The starting design was a nanobody set against a helix and neighbouring strand of a STAS/SEC14 domain-containing protein from Pseudomonadota.

Target sequence: MAHSSIWETDGLYRKFSGDISGYEILQSNIELQGDARFKNIEYVINDFTDVTSHSVEVVHTEAYASTDQIVSHTKHRLKIALVVPQVEMLALAENYCELMKGQLFECDIFRSLEQARSWLER

Starting nanobody: QVQLQESGGGLVQPGGSLRLSCAASGDVRSIKRRGWYRQSPGKQRELVATIDTGDEADHVYSVKGRFTISRENAKNAWYLQMNSLKPEDTGVYYCHAFTFSHRQSWGQGTQVTVSS

A model of the two together, with the target as the first chain:
Amino acid sequence: MAHSSIWETDGLYRKFSGDISGYEILQSNIELQGDARFKNIEYVINDFTDVTSHSVEVVHTEAYASTDQIVSHTKHRLKIALVVPQVEMLALAENYCELMKGQLFECDIFRSLEQARSWLER
Amino acid sequence: QVQLQESGGGLVQPGGSLRLSCAASGDVRSIKRRGWYRQSPGKQRELVATIDTGDEADHVYSVKGRFTISRENAKNAWYLQMNSLKPEDTGVYYCHAFTFSHRQSWGQGTQVTVSS
Repeated sequence: MAHSSIWETDGLYRKFSGDISGYEILQSNIELQGDARFKNIEYVINDFTDVTSHSVEVVHTEAYASTDQIVSHTKHRLKIALVVPQVEMLALAENYCELMKGQLFECDIFRSLEQARSWLER
Repeated sequence: QVQLQESGGGLVQPGGSLRLSCAASGDVRSIKRRGWYRQSPGKQRELVATIDTGDEADHVYSVKGRFTISRENAKNAWYLQMNSLKPEDTGVYYCHAFTFSHRQSWGQGTQVTVSS
């Protein structure tokens, strides 16, 4: 399992691959939120295209939403794009976006990176 | 608001077939994804199949090739055709809608029992 991060002019591209855990995603979020560049970006793309298996559970999506809501008090707007082509991960992605409904951090779910970048206009 | 009502569950022998129906009412144009979930005794509710506004259907691995989701726009309805049923498919099946505003709606559930 692994993920990579590429800082773009106005955003962050994170790509997850292989076997991922809910704790790996949480740890990556903590590292992102502690990075000085985080307050200046306008979007994050979380790309799960190359994920082959996962142990993410609902409790993990609740943790992601809670911590993102806390961080949103000190950061203005952020768009969070979830690239989720695997049907097996859709329920978790929908649960996360439902929890983020109406928050300063806006999210949505896409089948491809191309669709996500179209939504972001990047 | 979207309201959902399932029908079509029942008792069937292994290898048999059932077709579940979901009728939607209310703000049906707000629906981004239509789906079916199921919940086996003692387990968490799990996604089975989805269909989007472009009629692209997805099925989880355990039902692929046996179950087919479809929809009928004129009736605001979608269906789950379940073939080659196994005892492991026993559970309560829920129709599900996810809206463009990220709201989930659920039916009350319909029991499917596959007796061994």

All structures and effects described here came from computation, not experiment. Numbering is sequential along each chain, rather than by antibody convention.

The binder's CDR1 formed salt bridges with target Glu94 and Asp108, and its CDR2 with target Arg111. CDR3 lay along target Glu94, Cys97 and Glu98, while framework residues covered target Val87 and Ala91. Each mutant carried replacements in the binder and was compared with the working design, the best obtained up to that point.

## Mutant 1

Histidine was put in place of Arg33, aspartate in place of Glu56 and histidine in place of Phe98. Arg33 and Glu56 had formed salt bridges with target Glu94 and Arg111 respectively, and Phe98 had rested against that glutamate. With these introduced, predicted affinity fell sharply. No reliable pose emerged, perhaps because both partners of target Glu94 had changed.

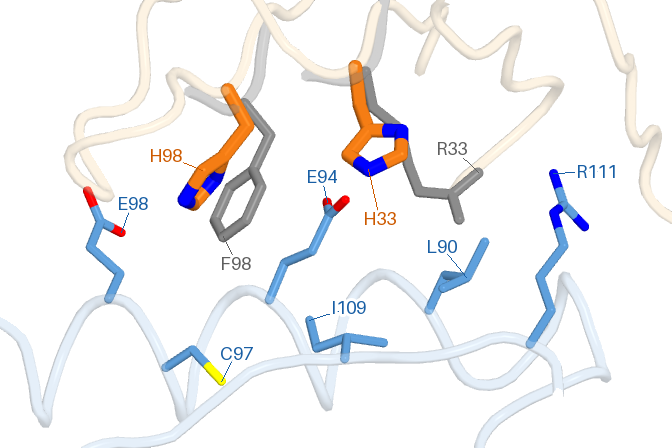
Histidines in place of Arg33 and Phe98, overlaid on the earlier pose near target Leu90 and Glu94, with old side chains gray, new ones orange and target residues blue. Here and below, any dashes link polar atoms that lie close in one sampled model; the description keeps to bonds found in a majority of the models.

## Mutant 2

This mutant had isoleucine in place of Glu56, glycine in place of Ser101 and asparagine in place of His102. The old residues had, respectively, paired with target Arg111, grazed target Lys101 and hydrogen-bonded to target Asp108. Its predicted binding was on par with the working design's. Ile56 still touched target Arg111, and Asn102 bonded to the backbone of target Cys97 and Cys107, possibly offsetting the lost polar contacts.

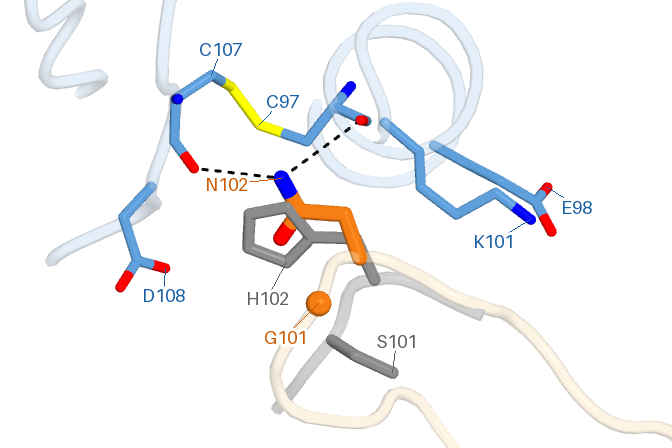
Asparagine in place of His102 and glycine in place of Ser101, near target Cys97, Lys101 and Cys107.

## Mutant 3

Lysine stood in place of Phe98, phenylalanine in place of His102 and asparagine in place of Arg103, residues that had met target Glu94, Asp108 and, faintly, Glu98. Their predicted effect was to weaken binding greatly. The complex could not be modelled with confidence, although a phenylalanine ring could not have reproduced the histidine's hydrogen bond.

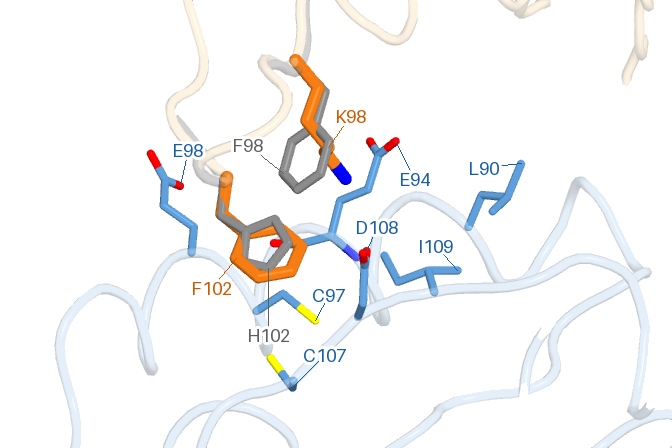
Lysine in place of Phe98 and phenylalanine in place of His102, overlaid on the earlier pose near target Glu94 and Asp108.

## Mutant 4

The replacements were isoleucine in place of Asp52, asparagine in place of Arg103 and serine in place of Gln104. Asp52 had paired with target Arg111; Arg103 had brushed target Glu98, to which Gln104 hydrogen-bonded. Modelled binding moved upward, and this became the working design. Ile52 lay against target Leu90 and Arg111, Asn103 bonded to target Lys101, and Ser104 kept a backbone bond to target Glu98. Added nonpolar contact and less positive charge near the lysine may both have helped.

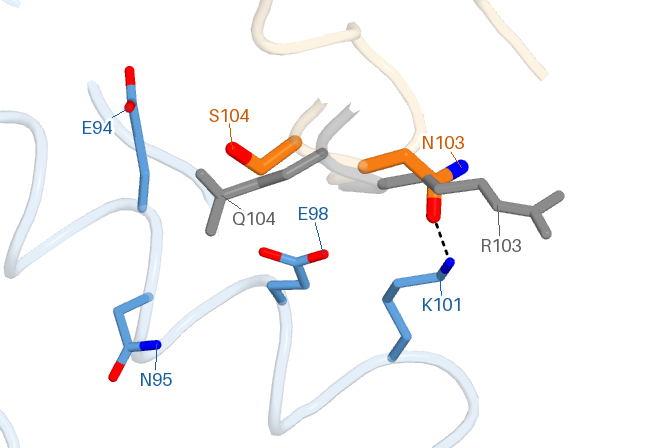
Asparagine in place of Arg103 and serine in place of Gln104, near target Glu98 and Lys101.

## Mutant 5

Leucine was tried in place of Phe98, beside target Glu94, with prolines in place of Ser101, which grazed target Lys101, and Ser104, whose backbone bonded to target Glu98. The mutant was predicted to be a far weaker binder. It had no dependable pose; proline restricts the backbone and lacks an amide hydrogen, so CDR3 may have been distorted.

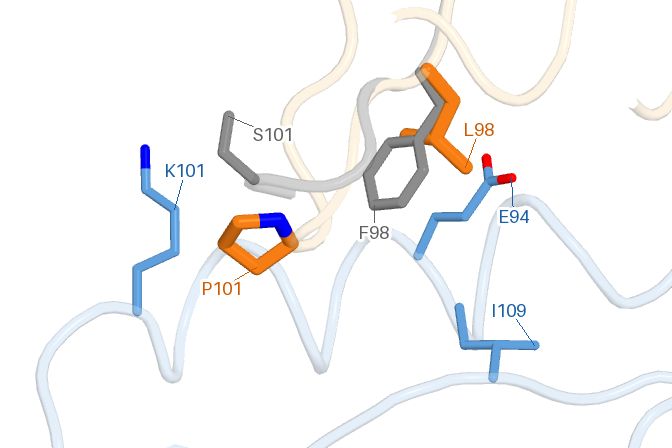
Leucine in place of Phe98 and proline in place of Ser101, overlaid on the earlier pose near target Glu94 and Lys101.

## Mutant 6

Glutamine went in place of His59, which leaned on target Arg111, and tryptophan in place of His102, which touched target Cys97, Lys101, Cys107 and Asp108. With both introduced, computed affinity dropped steeply. Gln59 hydrogen-bonded to target Arg111, but Trp102 retained only target Cys97, suggesting that the larger ring fitted poorly.

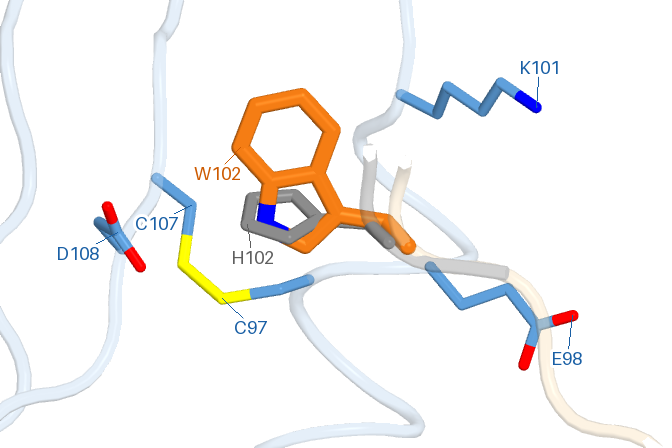
Tryptophan in place of His102, near target Cys97, Cys107 and Asp108.

## Mutant 7

This mutant carried tyrosine in place of Lys32, which had bonded to target Asp108 and the Ile109 backbone, and threonine in place of Ser104, beside target Glu98. Its predicted binding was comparable to the working design's. Tyr32 gave up both bonds, whereas Thr104 added a hydrogen bond to target Glu98, so loss and gain may have cancelled.

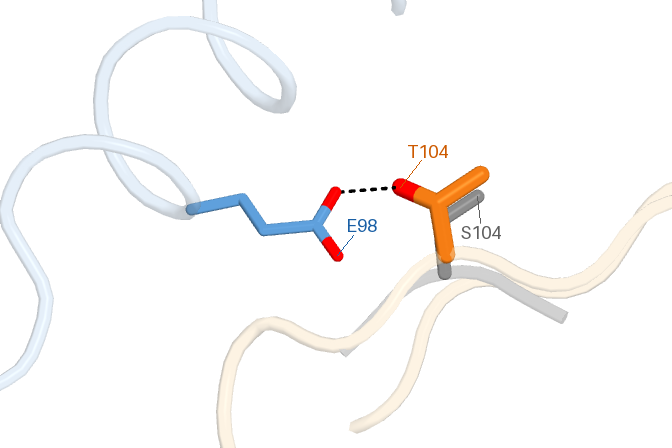
Threonine in place of Ser104, beside target Glu98.

## Mutant 8

Aspartates were put in place of Ile52 and Ser101, and asparagine in place of His102, residues that had touched target Leu90, Lys101 and Asp108 respectively. Together they left predicted binding much as it was. Asp52 regained its salt bridge with target Arg111, Asp101 stayed peripheral, and Asn102 bonded to the backbone of target Cys107. The new contacts apparently substituted for the old.

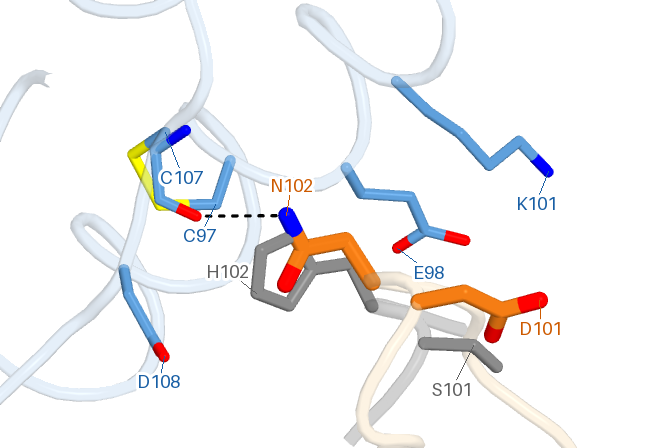
Aspartate in place of Ser101 and asparagine in place of His102, near target Lys101 and Cys107.

## Mutant 9

Aspartate stood in place of His59, valine in place of His102 and glutamine in place of Asn103. The old residues had rested on target Arg111 and hydrogen-bonded to target Asp108 and Lys101, respectively. Modelled binding moved downward. Val102 touched target Cys97 and Glu98, while the other two scarcely reached the target; the two lost hydrogen bonds were a plausible cause.

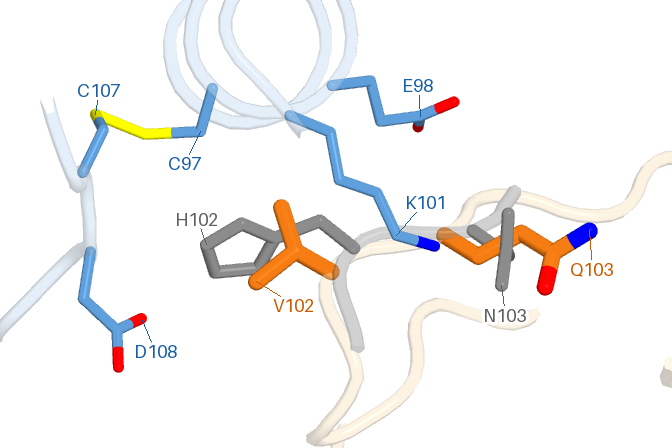
Valine in place of His102 and glutamine in place of Asn103, near target Cys97, Lys101 and Asp108.

## Mutant 10

Leucine in place of Arg33 and tyrosine in place of Phe98 altered both partners of target Glu94, and asparagine in place of Ser104 altered one of target Glu98. The result was a much weaker predicted binder. No trustworthy pose was found, but leucine could not have maintained the arginine's salt bridge.

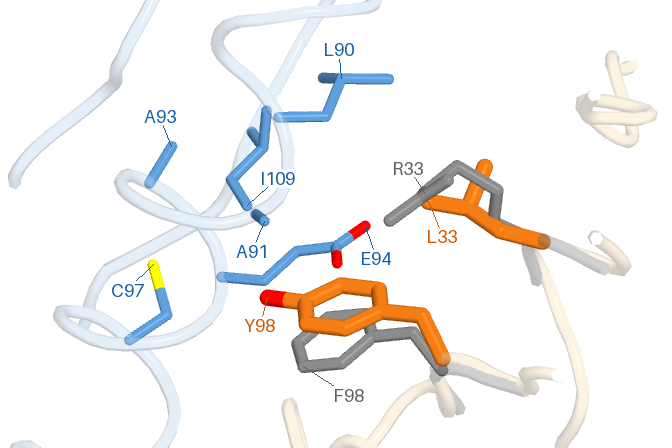
Leucine in place of Arg33 and tyrosine in place of Phe98, overlaid on the earlier pose near target Leu90 and Glu94.

## Mutant 11

Threonine was placed in place of His102 and tyrosine in place of Ser104, which had bonded to target Asp108 and Glu98 respectively. With this pair introduced, predicted affinity fell markedly. The pose was uncertain; threonine may have been too short for its site, or tyrosine too bulky.

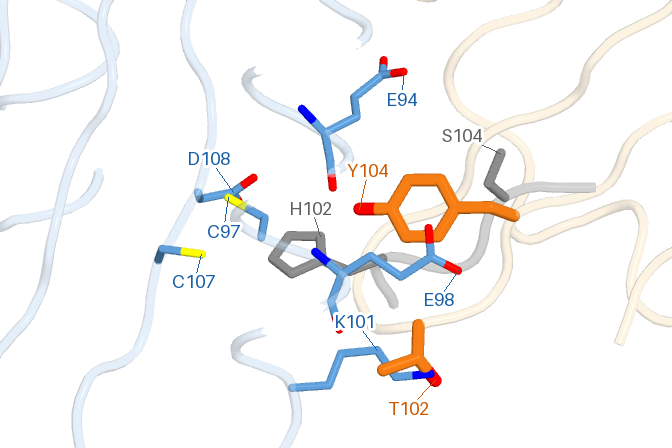
Threonine in place of His102 and tyrosine in place of Ser104, overlaid on the earlier pose near target Glu98 and Asp108.

## Mutant 12

This mutant had leucine in place of Arg33 and tryptophan in place of Phe98, both at target Glu94, and arginine in place of Asn103, which bonded to target Lys101. Its predicted binding was weaker than the working design's. The nanobody adopted a different pose, with Leu33 on target Ala63, Trp98 at target Glu62, Ser66 and Gln69, and Arg103 without a steady partner. The original site had presumably lost important anchors.

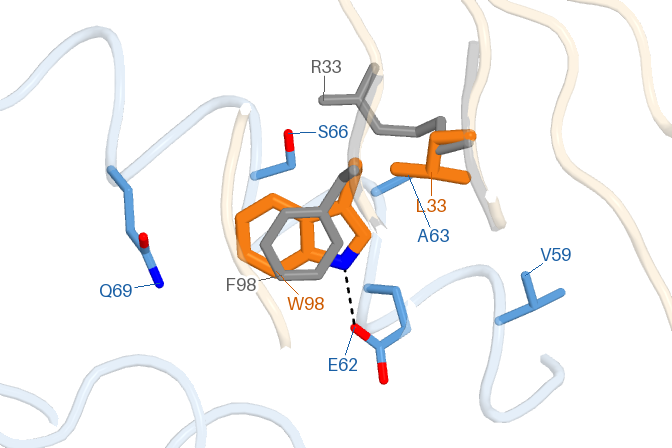
Leucine in place of Arg33 and tryptophan in place of Phe98, near target Glu62, Ala63 and Ser66, with the earlier binder overlaid on this mutant's pose.

## Mutant 13

Arginine went in place of Lys32, the partner of target Asp108 and Ile109, and threonine in place of Ser104, beside target Glu98. Their predicted effect was to strengthen binding, and the mutant became the working design. Arg32 preserved the salt bridge and backbone bond, while Thr104 again added a hydrogen bond to target Glu98. Mutant 7 differed only at position 32, so arginine was favored over tyrosine there, probably for keeping those bonds.

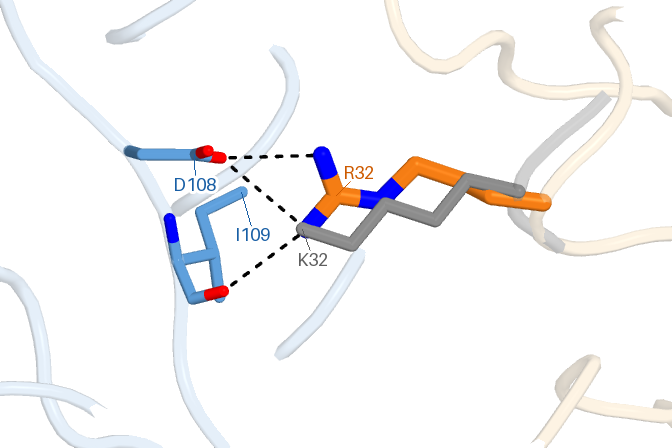
Arginine in place of Lys32, beside target Asp108 and Ile109.

## Mutant 14

Serine stood in place of Thr50, which grazed target Val87, and isoleucine in place of Asn103, which bonded to target Lys101. Modelled binding moved neither up nor down appreciably. Ser50 remained marginal, and Ile103 lay against the target lysine, suggesting that nonpolar contact could stand in for the hydrogen bond.

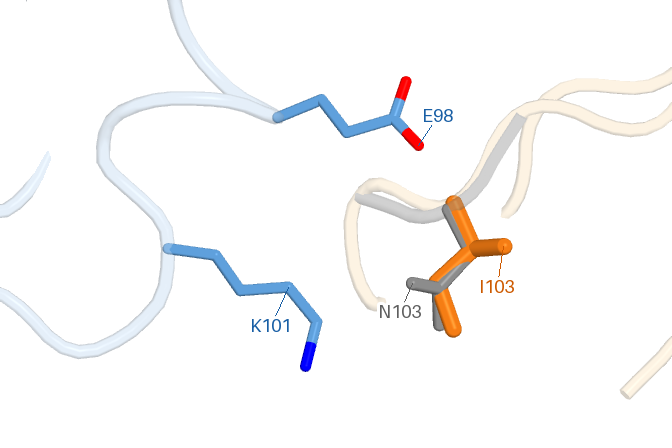
Isoleucine in place of Asn103, near target Glu98 and Lys101.

## Mutant 15

The replacements were lysine in place of Arg33, aspartate in place of Ile52 and glutamine in place of Asn103. The first two positions had covered target Leu90, and the third had bonded to target Lys101. The mutant was predicted to bind far more weakly, and its pose was unreliable. Since Asp52 had been tolerated in mutant 8, suspicion fell more on the other two replacements.

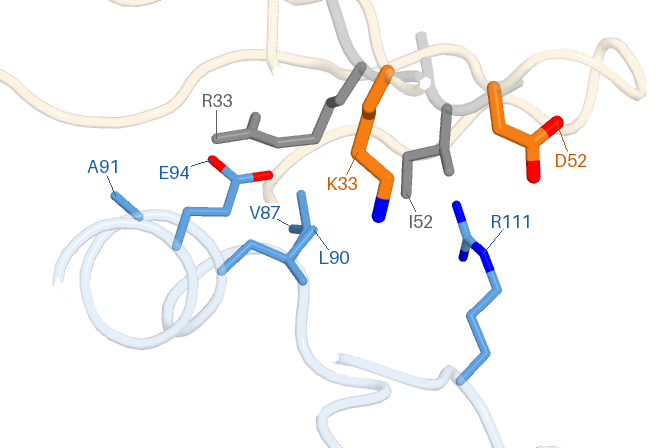
Lysine in place of Arg33 and aspartate in place of Ile52, near target Leu90, Glu94 and Arg111.

## Mutant 16

Leucine was put in place of Arg32, which held target Asp108 and Ile109, and alanine in place of Ser101, which skimmed target Lys101. With these introduced, computed affinity declined greatly, and no convincing pose remained. Leucine could not form the salt bridge, but tyrosine had been tolerated without it, so this was at most a partial explanation.

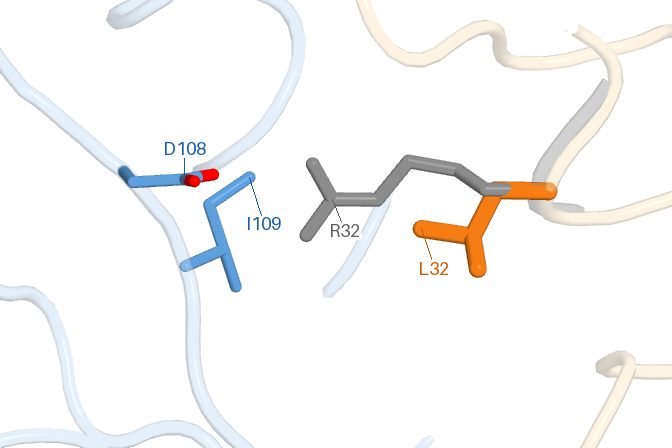
Leucine in place of Arg32, overlaid on the earlier pose beside target Asp108 and Ile109.

## Mutant 17

This mutant carried valine in place of Arg33, the partner of target Leu90 and Glu94, and tryptophan in place of His59, next to target Arg111. Its predicted binding was far below the working design's. Without a credible pose, the lost charge could not be separated from possible crowding by tryptophan.

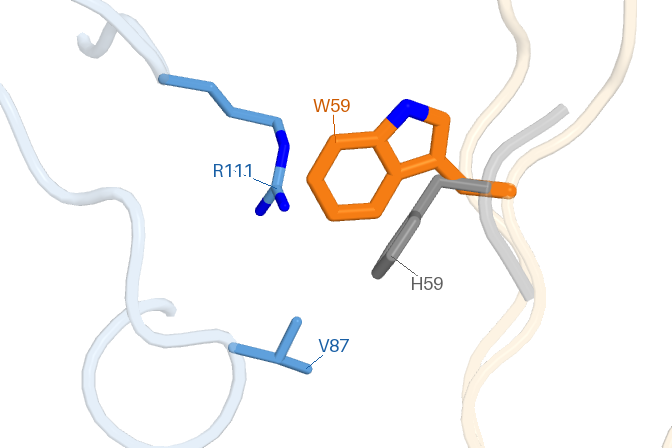
Tryptophan in place of His59, overlaid on the earlier pose near target Val87 and Arg111.

## Mutant 18

Tryptophan went in place of His59, leucine in place of Phe98 and serine in place of Thr104, residues that had contacted target Arg111, Glu94 and Glu98 respectively. Their predicted effect was to weaken binding severely, leaving the pose unresolved. Ser104 had served in an earlier working design, making the other two replacements likelier causes.

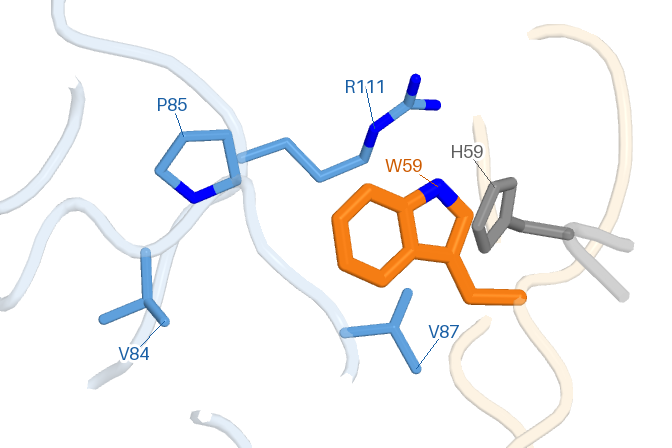
Tryptophan in place of His59, near target Val87 and Arg111.

## The final design and the target's preferences

The best design was mutant 13, which differed from the start by Arg32, Ile52, Asn103 and Thr104. Its interface was modelled with confidence, and its predicted binding was far stronger than that of the starting design.

Final sequence: QVQLQESGGGLVQPGGSLRLSCAASGDVRSIRRRGWYRQSPGKQRELVATIITGDEADHVYSVKGRFTISRENAKNAWYLQMNSLKPEDTGVYYCHAFTFSHNTSWGQGTQVTVSS

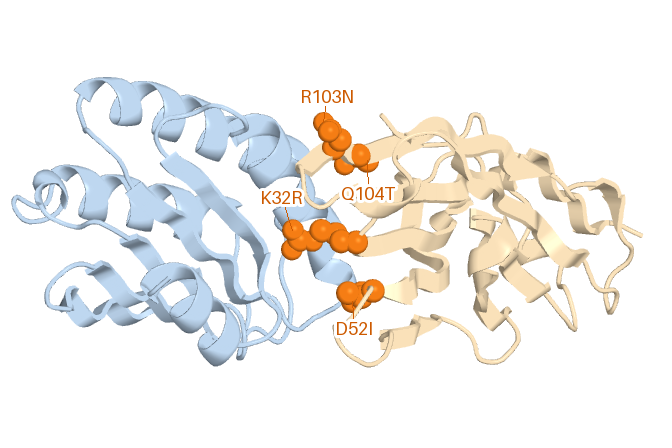
The final complex, with the target pale blue, the binder pale orange and side chains that differ from the start shown as orange spheres.

The predictions favored binder arginines at 32 and 33, pairing with target Asp108 and Glu94, and phenylalanine at 98 against that glutamate. Binder position 102 suited histidine or asparagine, which could hydrogen-bond to the target's strand, and position 104 suited a small hydroxyl-bearing residue, notably threonine, beside target Glu98. Binder Leu47 and Tyr61 covered target Val87, while Ile52 and His59 lay against target Arg111. There was latitude for aspartate at binder position 52 and isoleucine at 103.

Every mutant that replaced binder Arg33, His59 or Phe98 fared worse, as did those with large aromatics at 102 or 104, prolines in CDR3, or leucine at 32. The predictions therefore favored avoiding these changes, although each had been tested only alongside other replacements.